Scientist: The surface this binder covers on its target, a DUF1877 family protein from Bacillota, combines loops and helices, with exposed aromatic side chains among charged ones. The binder is an 81-residue minibinder.

Target: MSLIVSIIKKNNIIVDTELLEAQVPEPHNNLFGFESYREKLWGMDTINELGCELIFSLKGTNIYAFDEDLDKLRSEFLILLDNLDVIQLHIGDYRDFIEFAAGNALEMIKIALTEKDKVGIAIW

Starting binder: SEKSEKFKLMAEVFDIEKKIFEAFEEGDKEAIRKYVKQVIKVMKKLQSSPEQVEEFFNDMATDFSEEEAEVLKELFPELFN

The predicted pose of the binder on its target:
Amino acid sequence: MSLIVSIIKKNNIIVDTELLEAQVPEPHNNLFGFESYREKLWGMDTINELGCELIFSLKGTNIYAFDEDLDKLRSEFLILLDNLDVIQLHIGDYRDFIEFAAGNALEMIKIALTEKDKVGIAIW
Amino acid sequence: SEKSEKFKLMAEVFDIEKKIFEAFEEGDKEAIRKYVKQVIKVMKKLQSSPEQVEEFFNDMATDFSEEEAEVLKELFPELFN
């Protein structure tokens, strides 16, 4: 199964996460790549060296980011976008996909932040 | 824009991949062949090299069951390494 970025609710919260996800503007969506991308892209050493610890954790686990971790995850994706040239040196063929997927996550996080007291982000 | 068009083509690639999954569930080999050819056509619009196409299909196969991935490799041996 392919990886996706989703808006998830906190425990005991009533919220329509599908309605929130529908706000993601074109051309962005919830795609985050194939399962092999956990090790190949998100979990490569360069990601960890840039300080993207949450993204790097996809190598061995899923991301469930609430509260301050939601802000941290946003910052990590912004770091990726600021460093595409460095990443390209290590996995060049995937630069455009990484840019697309980081954009997908950032648009989803932007929406989740409007309801930060109720929701967070899963990447799984 | 050029970036926006590139992203739409990438979304299309993954949308077609979902159709390949559906074709496997239905046992529809003709549909599988059709959609694989469509993915390659979209990847050519993205200016993908033959090596990039091969790598994409090897990566996509990790999303299938072992049995489904083996069928895909038998149908399109030229796409896998």
């Amino acid at each position: 199964m392919s990886l996706i970025v989703s808006i998830i609710k906190k425990n005991n919260i009533i919220v329509d996460t599908e309605l929130l996800e529908a706000q993601v503007p074109e051309p962005h969506n919830n795609l985050f790549g194939f399962e092999s991308y956990r090790e190949k892209l998100w979990g490569m050493d360069t990601i960890n060296e840039l300080g993207c610890e949450l993204i790097f954790s996809l190598k061995g686990t899923n991301i469930y980011a609430f509260d301050e971790d939601l802000d941290k995850l946003r910052s990590e994706f912004l770091i990726l976008l600021d460093n595409l040239d460095v990443i390209q040196l290590h996995i060049g063929d995937y630069r455009d996909f990484i840019e697309f997927a980081a954009g997908n996550a950032l648009e989803m996080i932007k929406i989740a932040l409007t309801e930060k007291d109720k929701v967070g982000i899963a990447i799984w | 824009s050029e970036k926006s068009e590139k992203f739409k083509l990438m979304a299309e690639v993954f949308d077609i991949e979902k159709k390949i999954f559906e074709a496997f569930e239905e046992g529809d080999k003709e549909a599988i062949r059709k959609y694989v050819k469509q993915v390659i056509k979209v990847m050519k619009k993205l200016q993908s090299s033959p090596e990039q196409v091969e790598e994409f299909f090897n990566d996509m196969a990790t999303d299938f069951s072992e049995e489904e991935a083996e069928v895909l490799k038998e149908l399109f041996p030229e796409l896998f390494n």

How do they meet?

Colleague: Every structure and effect on binding here is a computed prediction, with nothing measured. On binder helix 1, F7, M10 and F14 cover a hydrophobic patch that includes target F34, F97 and F100, while K3 and K6 pair with target E99 and D96. Helix 3 also touches target F34 and adds polar contacts through E55, D59 and D63.

Scientist: Each round builds on the current lead, initially the starting binder. Does the D59E variant retain less predicted affinity?

Colleague: Yes, it retains less, so D59 stays. Glutamate keeps the salt bridge to target K40 and the hydrogen bond to S36, but loses the bond to Y94. Nearby, binder T62 and D63 lose contacts too. The charge is unchanged, so the extra length is probably the trouble.

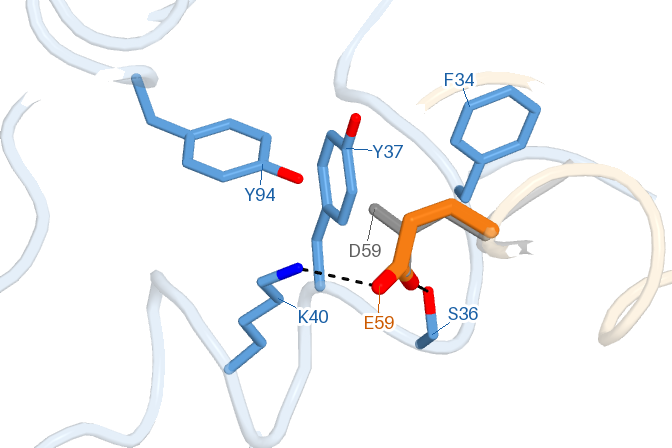
D59E is shown with the old side chain gray, the new one orange, and target F34, S36, Y37, K40 and Y94 blue. These views use one predicted model apiece and draw its polar contacts as dashes; the discussion ignores those that don't recur across predictions.

Scientist: Would F7A+K8I make binding worse or better?

Colleague: Worse, by prediction, and the pair is dropped. Binder F7 lies against target P27, H28, E99 and F100, whereas alanine reaches only P27. Binder I8 meets P27 more fully than lysine does. Losing the ring is the likely cost, though neither mutation is tested alone.

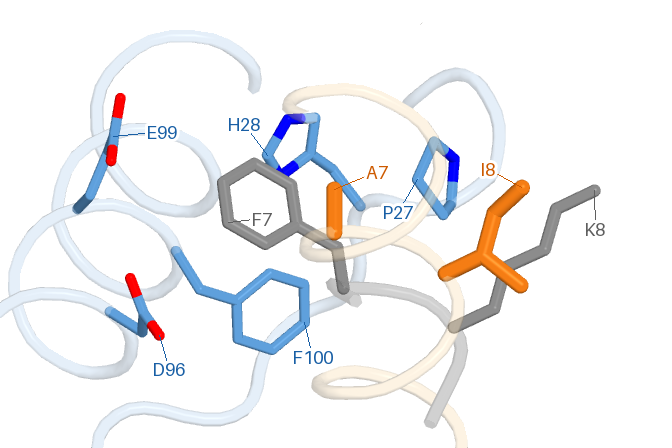
F7A+K8I is shown with target P27, H28, E99 and F100.

Scientist: True or false: E17K+M60K is predicted to bind less tightly than the current lead.

Colleague: True, so neither is kept. Binder K17 still touches target F34, but K60 gives up methionine's contact with that ring, and binder D59 slips off target F34 and Y37. Replacing a hydrophobic neighbour of F34 with a charge may hurt, as may the charge reversal at 17.

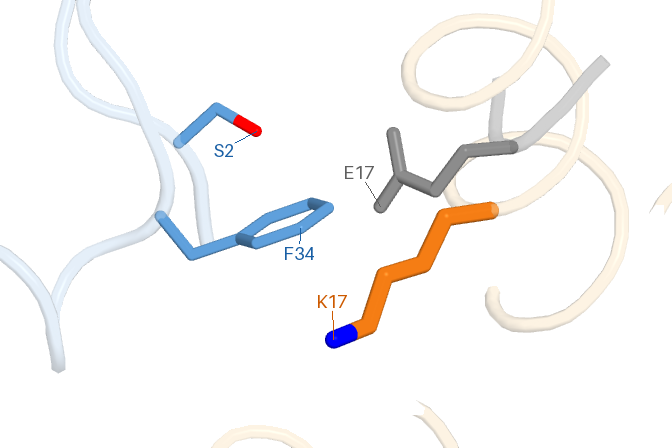
E17K is shown with target S2 and F34.

Scientist: What should D63N do to complex formation?

Colleague: Complex formation is predicted to be disfavoured, and D63 stays. The aspartate touches target M1 and F34 and hydrogen-bonds to the S2 side chain and the backbone of S2 and E35. Asparagine keeps only the M1 contact. Their sizes are similar, which suggests the site needs the carboxylate, a strong hydrogen-bond acceptor.

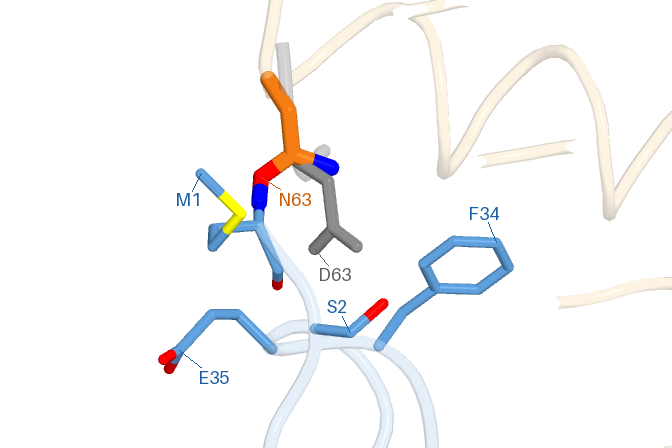
D63N is shown with target M1, S2, F34 and E35.

Scientist: Is D63Y likely to harm binding?

Colleague: Yes, it is predicted to be harmful and is discarded. Tyrosine rests against target M1 and E35 but makes none of aspartate's hydrogen bonds. Bulk apparently cannot replace them, even with new hydrogen bonds forming elsewhere.

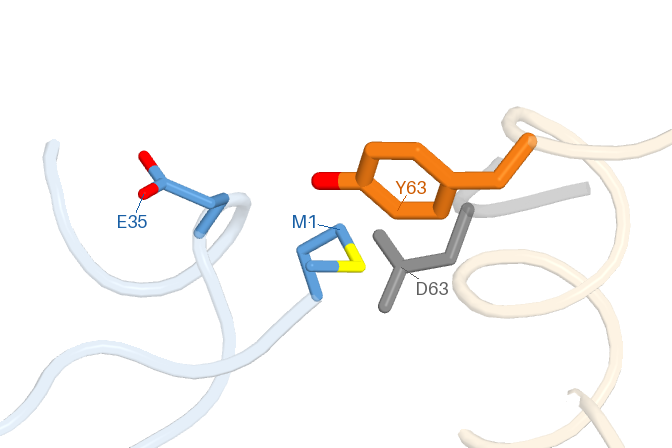
D63Y is shown with target M1 and E35, the old binder laid onto the new pose.

Scientist: Does the F7Y variant retain less predicted affinity than the current lead?

Colleague: No, it holds more and becomes the current lead. The ring stays against target P27, H28 and F100 while leaving E99. Further along the helix, binder F14 now touches target S2, and binder E17 hydrogen-bonds to it. The new hydroxyl has no evident target partner, so the benefit may come from a shift in how the helix sits.

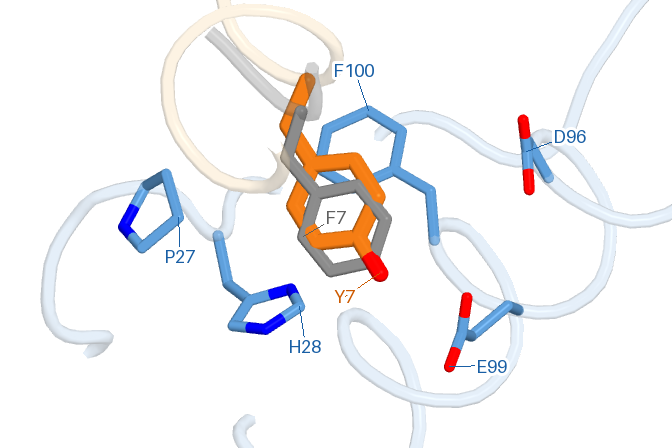
F7Y is shown with target P27, H28, E99 and F100.

Scientist: Would F56W+T62H make this a worse binder or a better one?

Colleague: A worse one in the predictions, so both are left behind. Binder W56 still meets target F34. Binder H62 touches target S36 but lacks threonine's hydrogen bond to its backbone, and binder Q52 loses its bond to target D93. Either larger side chain could be unsettling helix 3.

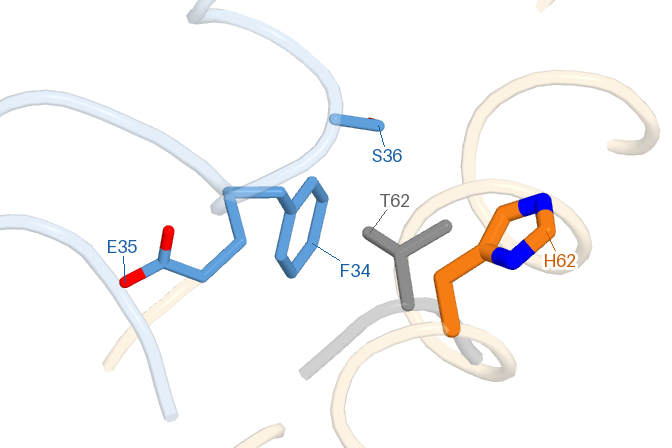
T62H is shown with target F34, E35 and S36.

Scientist: True or false: Y7H+F21I is expected to bind less tightly than the current lead.

Colleague: True, and the lead stands. Histidine keeps target F100 but loses P27 and H28, while binder position 21 only grazes target M1 with either side chain. That points to the smaller, more polar ring at 7, without isolating it.

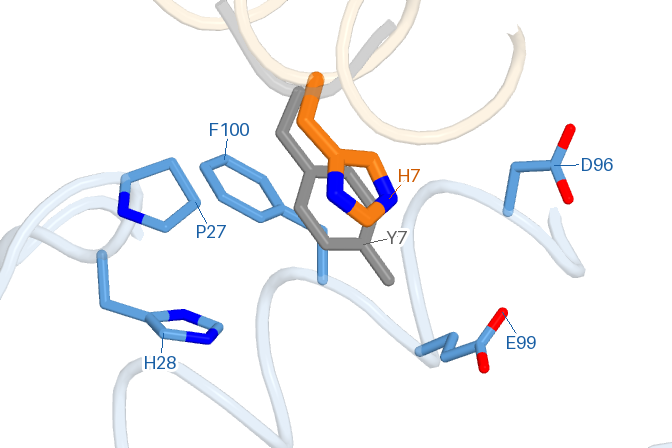
Y7H is shown with target P27, H28 and F100.

Scientist: What is the prediction for complex formation with S4Y+D59W?

Colleague: It is strongly disfavoured, and the pair is dropped. Binder position 4 touches target P27 either way. Tryptophan lies against target K40 and Y94 without aspartate's salt bridge and hydrogen bond to them, and binder F14 loses target S2, G33 and F34. Together with D59E, this suggests 59 needs a short acid, though S4Y may contribute.

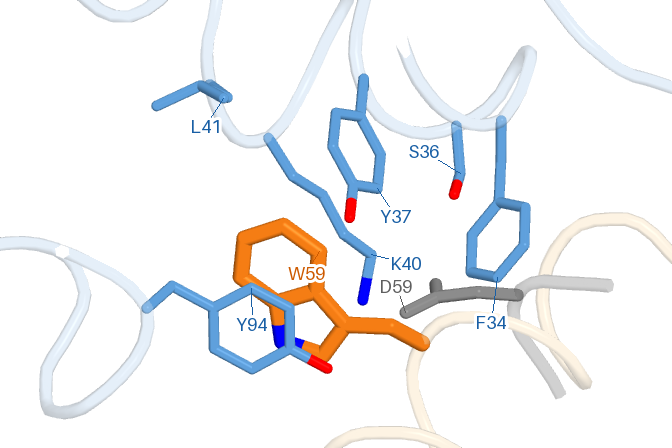
D59W is shown with target F34, S36, Y37, K40 and Y94.

Scientist: Is E55K+D63L likely to be harmful?

Colleague: Yes, predicted binding is far worse, so neither goes forward. The binder cannot be placed reliably, leaving its new contacts unknown. In the lead, E55 pairs with target K40 and hydrogen-bonds to Y94. Lysine there could repel K40, and leucine's side chain cannot make D63's hydrogen bonds.

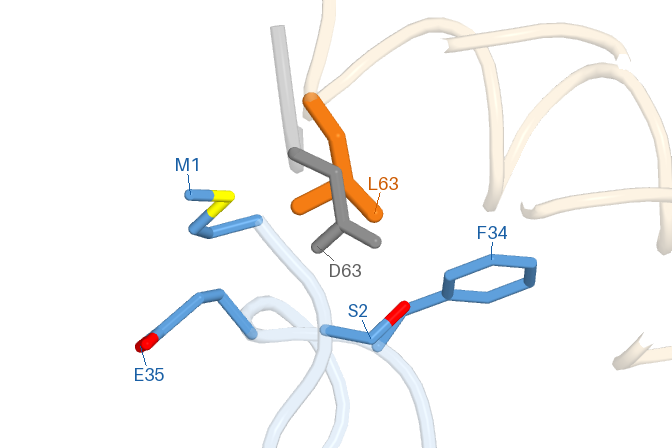
D63L is shown with target M1, S2, F34 and E35.

Scientist: Does the Q52K variant retain less computed affinity than the current lead?

Colleague: No, it holds far more, and Q52K joins F7Y in the lead. Glutamine's hydrogen bond to target D93 becomes a salt bridge. Binder E55 also sits near D93, so lysine plausibly eases the repulsion between those acids as well. The gain comes despite binder E17 and D63 losing hydrogen bonds to the side chain of target S2.

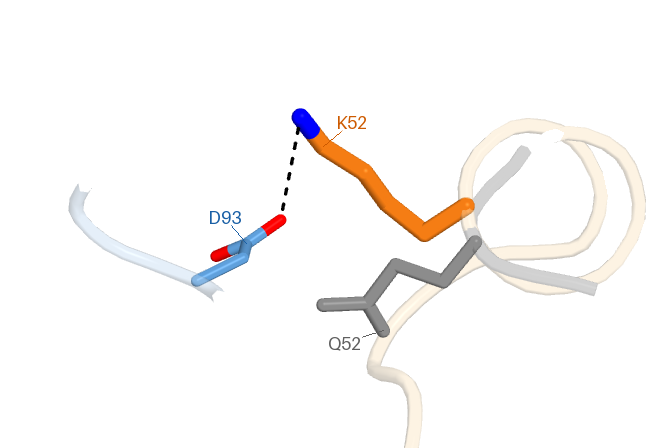
Q52K is shown with target D93.

Scientist: Would M60F make binding worse or better?

Colleague: Worse, as modelled, so M60 stays. Both side chains touch target F34, but with phenylalanine, binder E17 loses that ring, Y7 loses target H28, and D63 loses its bond to the backbone of target S2. The rigid ring may displace the binder where flexible methionine fits.

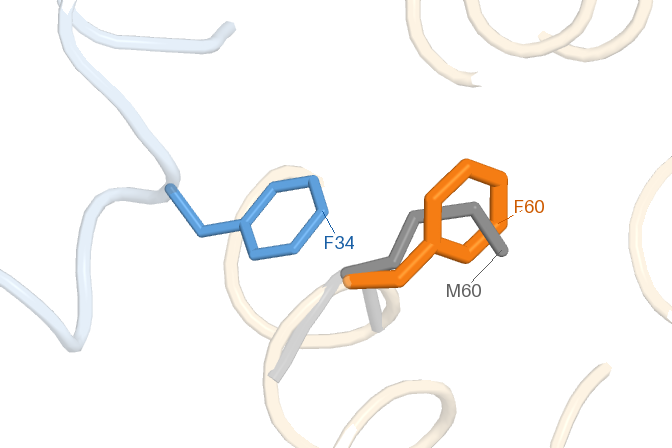
M60F is shown with target F34.

Scientist: True or false: Y7I binds less tightly than the current lead in the predictions.

Colleague: True, and Y7 remains. Isoleucine reaches only target F100, leaving P27 and H28. Binder K6 and M10 also loosen against target D96, and M10 loses F100. Across the variants at 7, a six-membered aromatic ring seems best able to span the target's loop and helix.

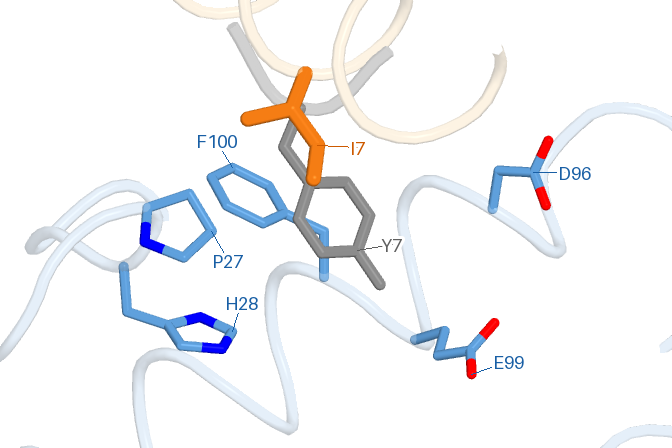
Y7I is shown with target P27, H28, D96 and F100.

Scientist: How should M10Y+Q47M affect complex formation?

Colleague: It is predicted to be about unaffected, so the lead is unchanged. Binder Y10 keeps methionine's contacts with target D96, F97 and F100 and adds a hydrogen bond to the F97 backbone, while binder M47 settles against target D93. However, binder K52 loses its salt bridge, and E55 and D59 lose hydrogen bonds. Gains and losses may cancel.

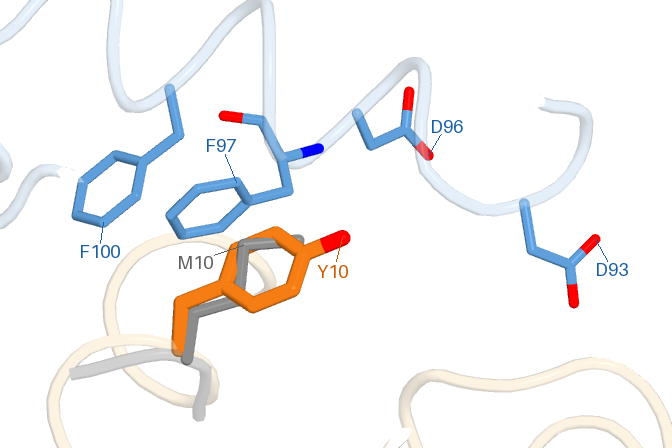
M10Y is shown with target D93, D96, F97 and F100.

Scientist: Is A11S+E22K likely to harm binding?

Colleague: No, it is predicted to help, and both enter the current lead. Alanine only brushes target N29 and L31, whereas serine hydrogen-bonds to N29. The side chain of target S36 also switches partners, from binder D59 to T62. Position 22 has no lasting target contact, so serine is the more obvious explanation, but this round cannot separate the mutations.

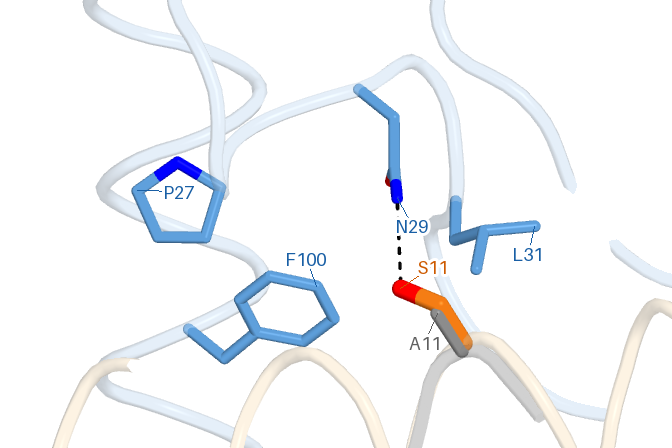
A11S is shown with target P27, N29, L31 and F100.

Scientist: Does the E5K variant retain less predicted affinity than the current lead?

Colleague: No, it retains about the same and is not adopted. Neither side chain steadily engages the target, which probably explains why reversing the charge matters so little.

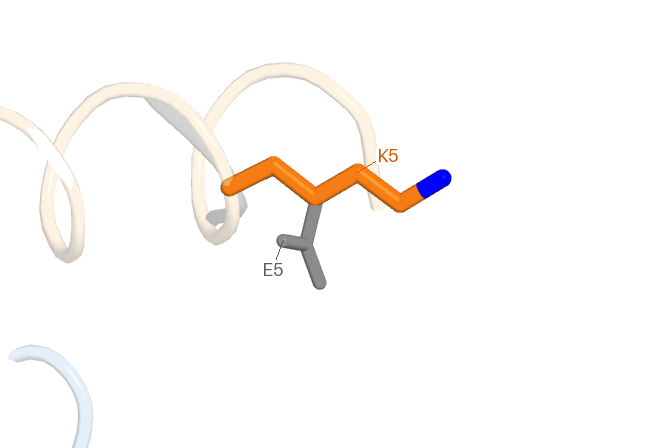
E5K is shown with no target residue close enough to be drawn.

Scientist: Which design comes out best overall?

Colleague: The one carrying F7Y+A11S+E22K+Q52K. It is predicted to bind far better than the start, with a confidently modelled interface.

Final binder: SEKSEKYKLMSEVFDIEKKIFKAFEEGDKEAIRKYVKQVIKVMKKLQSSPEKVEEFFNDMATDFSEEEAEVLKELFPELFN

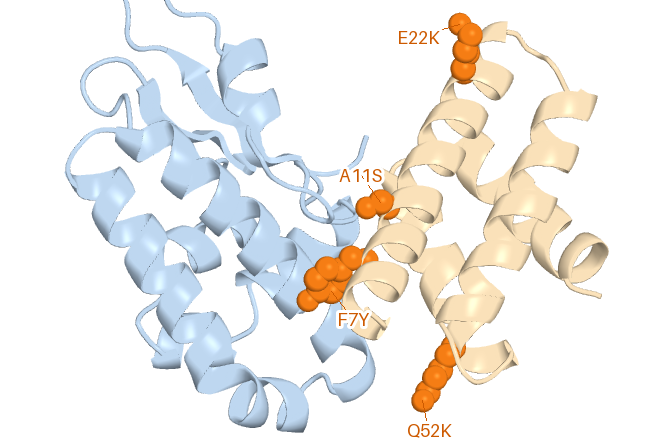
The final complex is shown with the target pale blue, the binder pale orange, and side chains that differ from the start as orange spheres.

Scientist: So what does this target want from a binder?

Colleague: On helix 1, the predictions favour tyrosine at 7, spanning target P27, H28 and F100, with hydrophobic bulk at 10 and 14. The best design also has serine at 11 facing target N29, and lysines at 3 and 6 facing target E99 and D96.

On helix 3, they favour lysine at 52 opposite target D93 and flexible methionine at 60 against target F34, with E55, F56 and T62 retained. They also favour aspartate at both 59 and 63, the first for target K40 and Y94, the second for the backbone of target S2 and E35. They argue against smaller side chains at 7, a ring or positive charge at 60, and lengthening or neutralizing those aspartates, where even conservative swaps cost predicted affinity.